The target is NIPSNAP domain-containing protein, from Bacteria.
Target sequence: MITYIELWKAKSTWNDLSKEERENYTNGLGPAIQKLLDNGVQIISWGANDTATVKKVGYDYFAVWSFPSEDAAREFEKMVESVGWHNYFDQVNASGMTTSPQEVIGQMIQAEALAV
Starting binder, an antibody Fv with heavy chain (H:) and light chain (L:): VH: EVQLVESGAEVKKPGASVKVSCKASGYTFTLYIMHWVRQAPGQRLEWMGWIIVFAGKTKYSQKFQDRVTITRDTSASTAYMELSSLRSEDTAIYYCARDVYIVLTPSEKGLNLQIAYWGQGTLVTVSS VL: QSALTQPASVSGSPGQSITISCTGTSSDIGGHNDVSWFQQHPGKAPKLMLYDVSERPSGVSSRFSGSKSGNTASLTISGLQAEDEADYYCSSGTDGATVVFGGGTKLTVL

The two are predicted to dock like this:
């Protein structure tokens, strides 16, 4: 299980399209997204970043996905490139194996314990 | 597993209306288009219309546009098709069916329309 | 609304390959790739066999293949088996964002 976070904002290349052109591009993504879902990828949540959020990122939208494997995540990244997403959107990603708060905190403590 | 369960068979008199329900499970109902298709005994499949579920936007076949209404209840994961002013020629099995692909906008531009998962069908009989 | 044209019937022997045609216009088959094929056994709902002209859903045998040229789509069934005996329908999206079906083809396995 891989948790994968996308954060993106539109470039001028997106903003300069007509509404119809943006709709056509977006509807064209359906088949690609459906293929992911058929292979066990899950949409966890999508949303717009709240402007009131403290320490907010410089991006406008987020998506959270669950992937069954690292290979699925790498195939997702290839698909995102192949559909031309990065021509229209600036994006950063964060991803990793889904664990627990205890495992994450334990790793954090171990690094501080080594420093002390 | 995707499942579409339709309401039970109906017997109607000419001039009446019928409303068929289609309960969806095994997928996120609001991500897809739902189609309605009918088949009279021994006849070909006829497409009646679709609904983009999240938006409630519909498109109807020219043949049915004056008599068909497709709706949904997103909280119940249920689609509906209502056919009014029934005639004996409307005797048929009525299917709901989910599209293959998710839909991300209410726009019909560039839609890919392919019917995948079918309900079991609802027999509507119109007789005097 | 116009129907796509299919032959009324096709027959073949076990092990043979057969092809079912589906002919439309530039406003449907010719201009669109949302072309699907359905198998329907008596008393059953249709089952999707191919979509996007040639894509097979999970669980559909590789004996089923599809193609299109101009305004005509084709379904080919290789290695014909008794259980393939059914009615077959094609469908296409249209310029008007509607769906049109073919009239259906009865496949008989002799």
């Amino acid at each position: 299980m891989i948790t994968y976070i996308e954060l993106w904002k539109a470039k001028s290349t997106w903003n300069d399209l007509s509404k119809e052109e943006r709709e056509n591009y977006t509807n064209g993504l359906g088949p690609a997204i459906q293929k992911l879902l058929d292979n066990g990828v899950q949409i966890i949540s999508w949303g717009a970043n709240d402007t009131a959020t403290v320490k907010k990122v410089g991006y406008d939208y987020f998506a959270v996905w669950s992937f069954p494997s690292e290979d699925a995540a790498r195939e997702f990244e290839k698909m995102v490139e192949s559909v031309g997403w990065h021509n229209y959107f600036d994006q950063v990603n964060a991803s990793g194996m889904t664990t627990s708060p205890q495992e994450v905190i334990g790793q954090m403590i171990q690094a501080e314990a080594l420093a002390v | 597993e995707v499942q579409l369960v339709e309401s039970g068979a109906e017997v109607k008199k000419p001039g009446a209306s019928v409303k068929v329900s289609c309960k969806a499970s095994g997928y996120t109902f609001t991500l897809y288009i739902m189609h309605w298709v009918r088949q009279a005994p021994g006849q070909r499949l006829e497409w009646m219309g679709w609904i983009i579920v999240f938006a409630g936007k519909t498109k109807y076949s020219q043949k049915f546009q004056d008599r068909v209404t497709i709706t949904r209840d997103t909280s119940a994961s249920t689609a509906y098709m209502e056919l009014s002013s029934l005639r004996s020629e409307d005797t048929a099995i009525y299917y709901c069916a989910r599209d293959v692909y998710i839909v991300l906008t209410p726009s019909e531009k560039g839609l890919n329309l392919q019917i995948a998962y079918w309900g079991q069908g609802t027999l509507v009989t119109v007789s005097s | 609304q116009s129907a796509l044209t299919q032959p009324a019937s096709v027959s073949g022997s076990p092990g043979q390959s057969i092809t079912i045609s589906c002919t439309g216009t530039s406003s449907d088959i010719g201009g669109h790739n949302d072309v699907s094929w359905f198998q329907q056994h008596p008393g059953k709902a249709p089952k999707l066999m191919l979509y996007d002209v040639s894509e097979r859903p999970s669980g559909v045998s590789s004996r089923f293949s599809g193609s299109k040229s101009g305004n005509t789509a084709s379904l080919t069934i290789s290695g014909l088996q008794a259980e393939d005996e059914a009615d077959y329908y094609c469908s296409s999206g249209t310029d008007g964002a509607t769906v049109v079906f073919g009239g259906g083809t009865k496949l008989t396995v002799l």
Every structure and every binding effect described here was computed; none was measured in a laboratory.

The first variant was built on the starting design, which served as the template, meaning the best design so far. Residues are counted straight along each chain. The variant carried two mutations, H:Tyr32Leu in the first heavy-chain loop (CDR-H1) and H:Lys109Arg in the third (CDR-H3). H:Tyr32 had packed on target Gln34 and hydrogen-bonded to it. H:Lys109 had packed on target Glu20, formed a salt bridge with it, and made a backbone hydrogen bond to target Asn27. The pair was expected to reduce affinity by a large margin, so the template stayed as it was. The model could not place this variant reliably on the target, so its new contacts cannot be read. Arginine keeps the positive charge of lysine, whereas leucine cannot hydrogen-bond to Gln34 through its side chain; that loss may have mattered, though the two mutations were not separated.

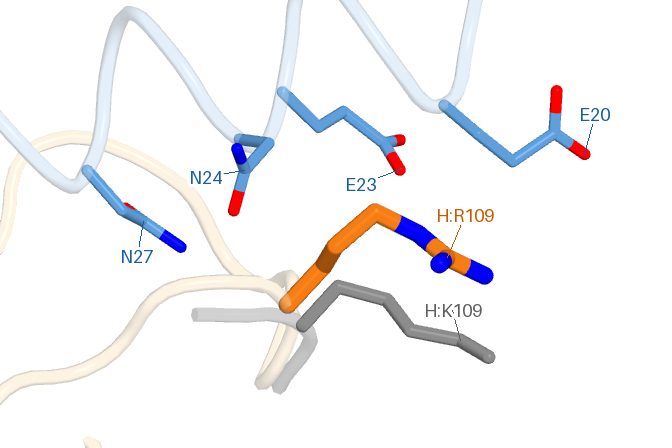
Close-up of H:Lys109Arg with target Glu20, Glu23, Asn24 and Asn27; the old side chain is gray, the new one orange and the target's residues blue. The close-ups each come from a single predicted structure, whose polar contacts are dashed; the text goes by what most predictions agree on, which may be fewer bonds.

The next variant combined H:Thr105Gly and H:Lys109Asn, both in CDR-H3. H:Thr105 had packed on target Thr26 and hydrogen-bonded to target Asn27, while H:Lys109 had the Glu20 and Asn27 contacts already described. This variant ranked higher in the predictions and became the new template, carrying both mutations forward. H:Gly105 now reached Asn27 through its backbone. H:Asn109 gave up the salt bridge with Glu20 but hydrogen-bonded to target Glu23 and kept its backbone bond to Asn27. Elsewhere in the loop, H:Ile102 gained packing on Gln34, H:Leu104 shifted from Thr26 to target Ile33, and the backbone of H:Gly110 hydrogen-bonded to target Asn24. The more extensive hydrogen bonding probably helped, but the gain belongs to the pair and cannot be divided between them.

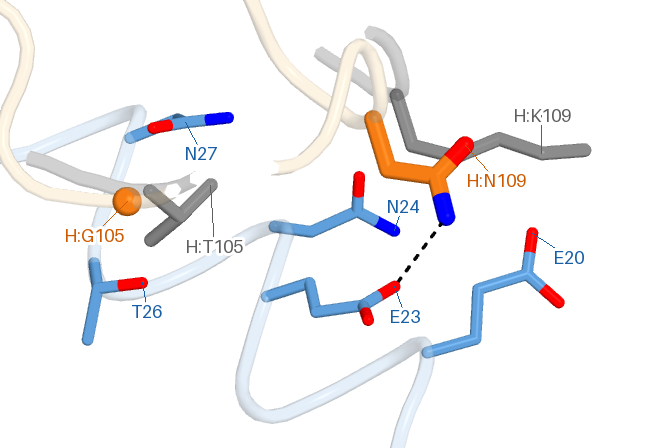
Close-up of H:Lys109Asn and H:Thr105Gly with target Glu20, Glu23, Asn24, Thr26 and Asn27.

H:Ser107Lys and H:Gly110Phe came next, again in CDR-H3. H:Ser107 had packed on and hydrogen-bonded to Glu23, with a backbone hydrogen bond to Asn27; H:Gly110 had its backbone bond to Asn24. Predicted affinity fell sharply, and the template was kept. On paper the new side chains looked well matched: H:Lys107 formed a salt bridge with Glu23, and H:Phe110 packed on Asn24. Yet the backbone hydrogen bonds from positions 105, 107 and 110 disappeared, as did the bond from H:Asn109 to Glu23 and the packing of H:Leu111 on Asn27. The likely lesson is that one attractive charge pair did not repay the loss of several hydrogen bonds.

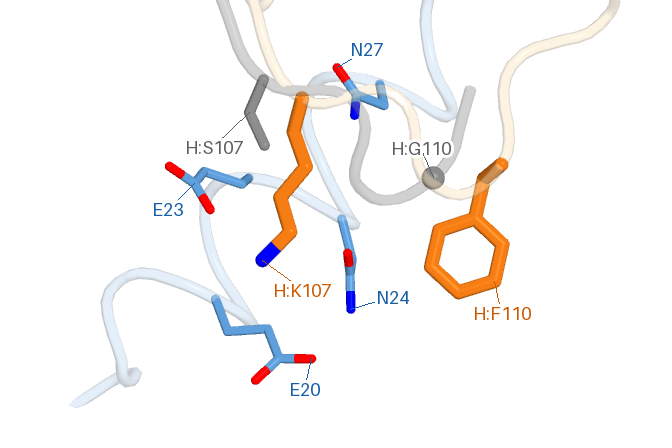
Close-up of H:Ser107Lys and H:Gly110Phe with target Glu20, Glu23, Asn24 and Asn27.

Another variant paired H:Tyr32Pro with H:Gly110Arg. The tyrosine still packed on and hydrogen-bonded to Gln34, and the glycine still offered its backbone to Asn24. In the predictions this variant ranked far lower than the template, which did not change. No trustworthy placement emerged, so the contacts of H:Pro32 and H:Arg110 are unknown. Proline, like leucine before it, has neither the aromatic ring nor the hydroxyl of tyrosine, which may be part of the explanation.

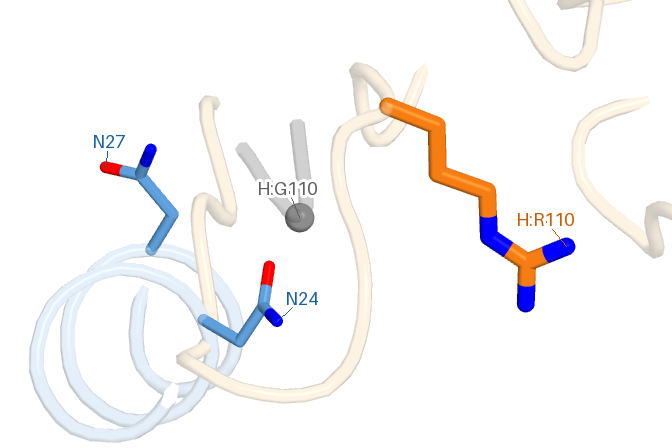
Close-up of H:Gly110Arg with target Asn24 and Asn27, the variant laid onto the earlier design's pose.

H:Arg98His and H:Leu104Glu were then tried together. H:Arg98, at the start of CDR-H3, had only slight contact with Gln34. H:Leu104, farther along the loop, packed on target Leu29 and Ile33. The double variant was expected to reduce affinity greatly, and the template was retained. Its pose was too uncertain to show what either new residue touched. A plausible reason is that glutamate put a negative charge where leucine had met two greasy side chains, although the histidine mutation cannot be excluded as a cause.

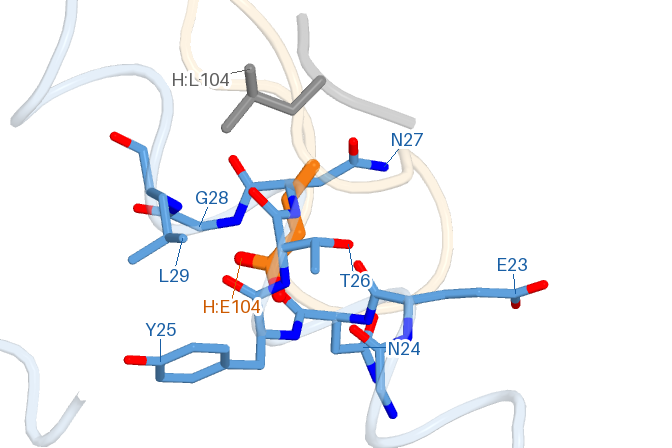
Close-up of H:Leu104Glu with target residues Arg22 through Leu29, the variant laid onto the earlier design's pose.

H:Tyr101Val was tested alone, which makes it easier to interpret. The tyrosine, in CDR-H3, had packed on target Pro31 and Gln34. Predicted affinity fell, by a plain rather than a large margin, and the template stood. H:Val101 kept no lasting contact with the target. H:Leu104 picked up packing on Thr26, while H:Ser107 no longer packed on Glu23. The simplest inference is size: valine is too small to cover the surface that the tyrosine ring had covered.

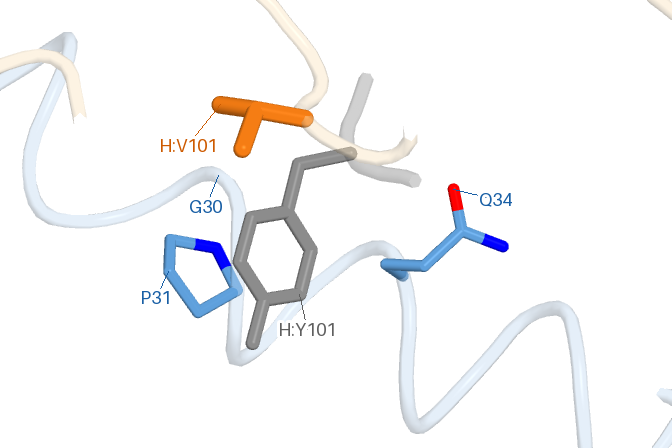
Close-up of H:Tyr101Val with target Gly30, Pro31 and Gln34.

The following variant changed two neighbors in CDR-H3, H:Gly110Asn and H:Leu111Trp. The glycine's backbone had been bonded to Asn24, and the leucine had packed on Asn27. The outcome was a steep drop in the predicted ranking, with no change to the template. Here too the model gave no dependable pose, so there are no new contacts to compare. Glycine is the most flexible residue, and any side chain at 110 may restrict the loop; the tryptophan could equally have been responsible.

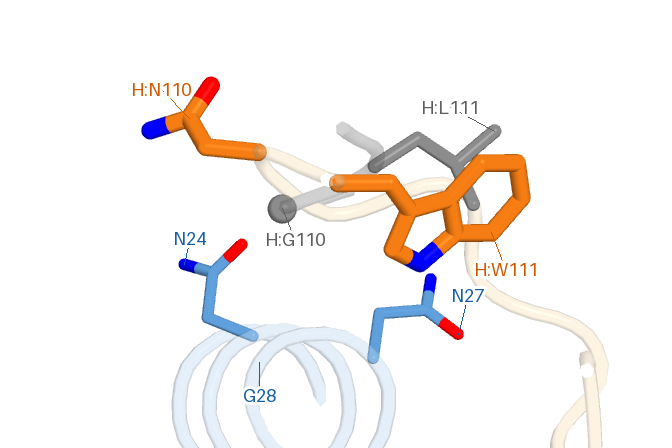
Close-up of H:Gly110Asn and H:Leu111Trp with target Asn24, Asn27 and Gly28, the variant laid onto the earlier design's pose.

H:Val100Glu was combined with H:Tyr101Trp. H:Val100 had only grazed Gln34, whereas H:Tyr101 packed on Pro31 and Gln34. This variant ranked much lower in the predictions, and the template carried on unchanged. H:Trp101 held the same two packing contacts as the tyrosine. H:Glu100, however, sat close to target Asp38, which is also negative. H:Ile102 gained packing on target Leu37 but lost its backbone hydrogen bond to Gln34, and H:Ser107 stopped packing on Glu23. Repulsion between the two acids is a reasonable suspect, though the tryptophan was never tested apart from it.

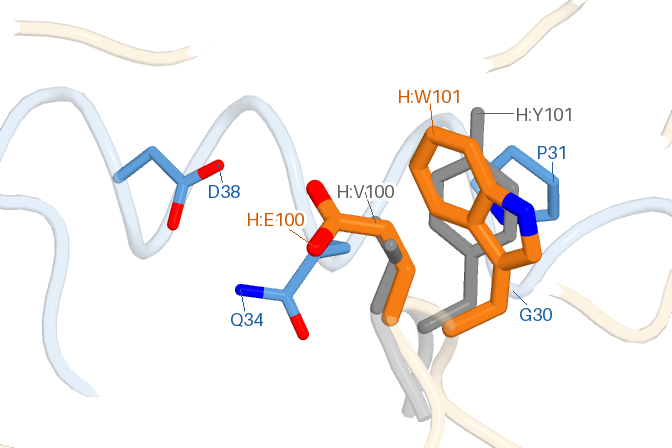
Close-up of H:Tyr101Trp and H:Val100Glu with target Gly30, Pro31, Gln34 and Asp38.

Next came H:Asn109Val with H:Leu111Asp. The asparagine had hydrogen-bonded to Glu23 and, through its backbone, to Asn27; the leucine had packed on Asn27. A large loss of affinity was predicted, and neither mutation was kept. H:Val109 had only a faint contact with Asn27, and H:Asp111 had no stable one. The loop also lost the bonds from H:Gly105 to Asn27 and from H:Ser107 to Glu23, along with the packing of H:Ile102 on Gln34, and the binder's own H:Glu108 came close to the like-charged Glu23. Valine's side chain cannot hydrogen-bond, which probably accounts for part of the damage.

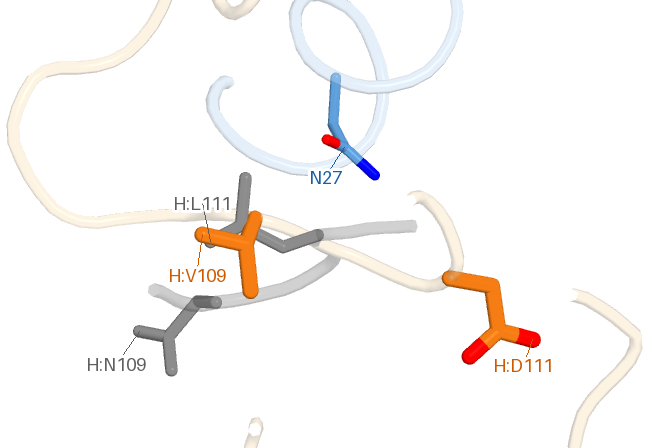
Close-up of H:Asn109Val and H:Leu111Asp with target Asn27, the old binder laid onto the new pose.

H:Tyr32Gly and H:Asn109Gln formed another pair. H:Tyr32 was still packed on and bonded to Gln34, and H:Asn109 still held Glu23 and Asn27. The computed ranking dropped a long way, leaving the template in place. The predicted pose was again too unsure to read. Glycine removes the whole tyrosine side chain, so losing its contact with Gln34 is a likely contributor; whether the slightly longer glutamine did harm remains open.

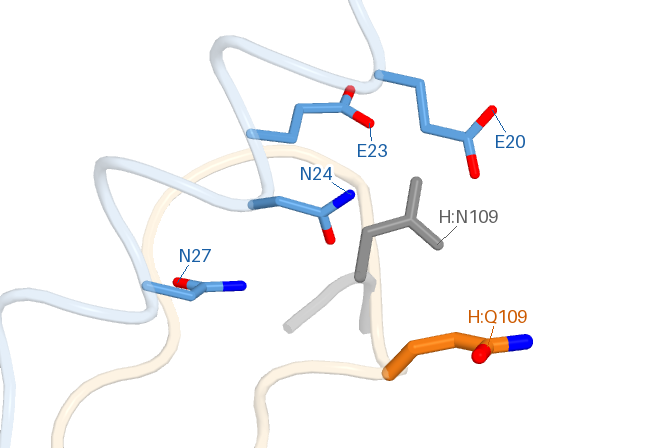
Close-up of H:Asn109Gln with target Glu20, Glu23, Asn24 and Asn27, the variant laid onto the earlier design's pose.

H:Asp99Asn, in CDR-H3, was joined with L:Pro57Phe, in the second light-chain loop. Neither original residue had a steady contact with the target. The variant was expected to enhance affinity, and it became the new template with both mutations included. Neither H:Asn99 nor L:Phe57 gained a steady target contact, so the contacts do not explain the improvement, and nothing shows which mutation produced it.

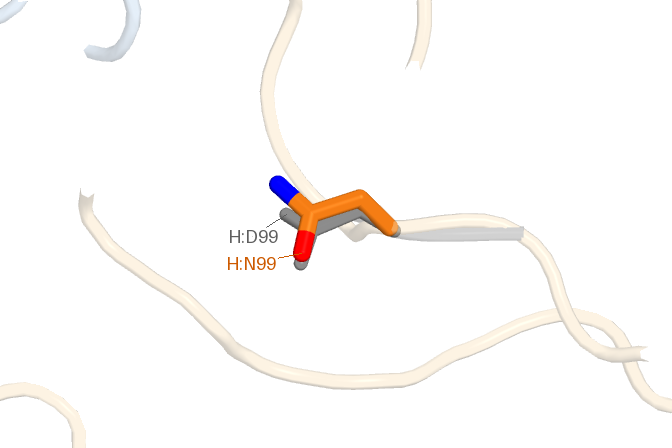
Close-up of H:Asp99Asn, with no target residue near enough to be drawn.

On this new template, H:Gly110Leu and H:Leu111Ala were introduced. The glycine's backbone bonded to Asn24, while the leucine now had only light contact with Asn27. The pair ranked lower in the predictions, and the template was not replaced. H:Leu110 made marginal contact with Asn27, H:Ala111 made none that lasted, and the backbone bonds from H:Gly105 and H:Ser107 to Asn27 were lost. As before, a side chain at 110 may have disturbed the loop, but position 111 changed at the same time.

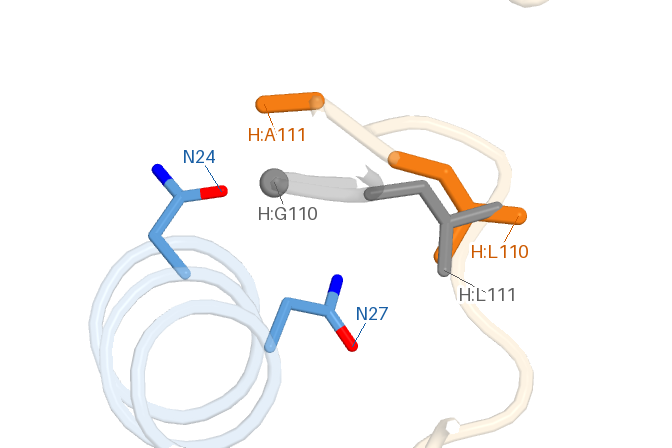
Close-up of H:Gly110Leu and H:Leu111Ala with target Asn24 and Asn27.

H:Ile102Leu and H:Leu104Tyr altered two greasy CDR-H3 positions. H:Ile102 had packed on target Gly30, Ile33 and Gln34, with a backbone bond to Gln34; H:Leu104 had packed on Leu29 and Ile33. Predicted affinity fell heavily, and the template survived. Without a reliable pose, the new contacts cannot be described. Isoleucine and leucine are equally greasy, so the result may reflect a demand for shape, or the larger, more polar tyrosine; the pair does not say which.

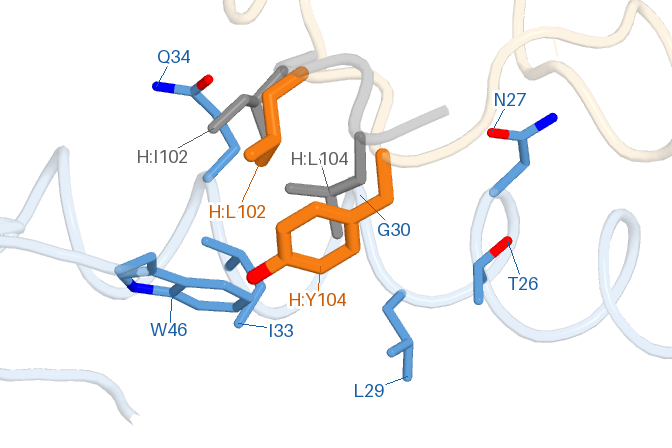
Close-up of H:Ile102Leu and H:Leu104Tyr with target Thr26, Asn27, Leu29, Gly30, Ile33, Gln34 and Trp46.

H:Leu31Tyr, in CDR-H1, was made alone. The leucine had only brushed target Ile43. This variant ranked higher in the predictions and became the template. H:Tyr31 packed on Ile43, even as H:Leu104 lost its packing on Leu29 and H:Gly105 its backbone bond to Asn27. The larger aromatic side chain probably gave Ile43 a better greasy partner, enough to outweigh those losses.

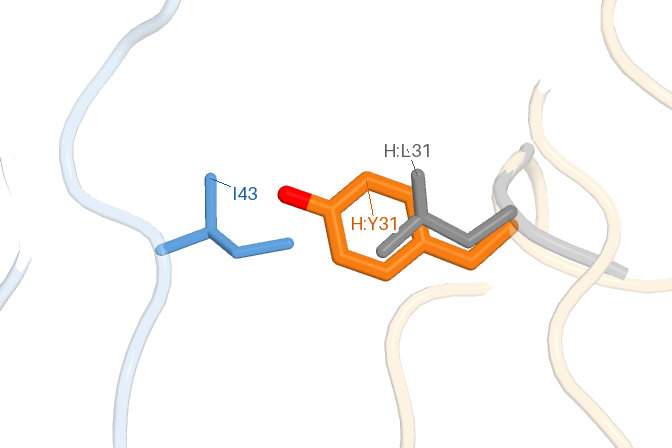
Close-up of H:Leu31Tyr with target Ile43.

That variant was the best design overall, and its predicted affinity was far above that of the starting design. It carried H:Leu31Tyr, H:Asp99Asn, H:Thr105Gly, H:Lys109Asn and L:Pro57Phe.
Final binder: VH: EVQLVESGAEVKKPGASVKVSCKASGYTFTYYIMHWVRQAPGQRLEWMGWIIVFAGKTKYSQKFQDRVTITRDTSASTAYMELSSLRSEDTAIYYCARNVYIVLGPSENGLNLQIAYWGQGTLVTVSS VL: QSALTQPASVSGSPGQSITISCTGTSSDIGGHNDVSWFQQHPGKAPKLMLYDVSERFSGVSSRFSGSKSGNTASLTISGLQAEDEADYYCSSGTDGATVVFGGGTKLTVL

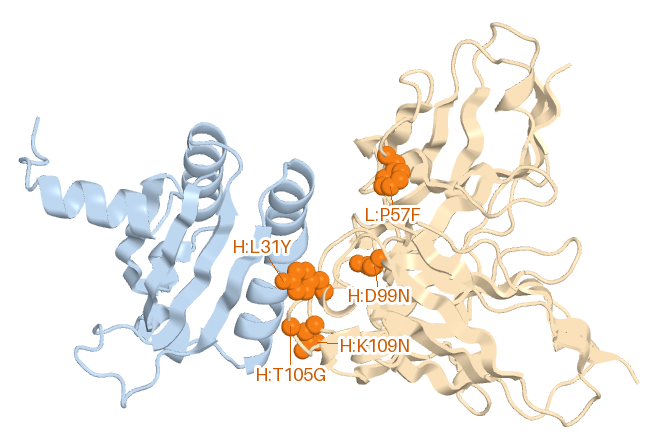
The whole final complex, with the target pale blue, the binder pale orange and the side chains that differ from the start shown as orange spheres.

Taken together, the predictions favored a heavy-chain interface. Aromatic residues suited H:31, against Ile43, and H:101, against Pro31 and Gln34; single mutations support both. Tyrosine at H:32 also looked valuable, since leucine, proline and glycine all did badly there, though always beside a second mutation. H:Ile102 supplied greasy packing and a backbone bond to Gln34. Small polar residues, serine at H:107 and asparagine at H:109, suited Glu23 and Asn27, and glycine at H:110 left its backbone free to meet Asn24. Every replacement tried at H:110 ranked lower, but never alone. The predictions advised against shrinking H:101 and, more tentatively, against adding an acid near Asp38, placing a charge at H:104, or trading the loop's hydrogen bonds for a single salt bridge.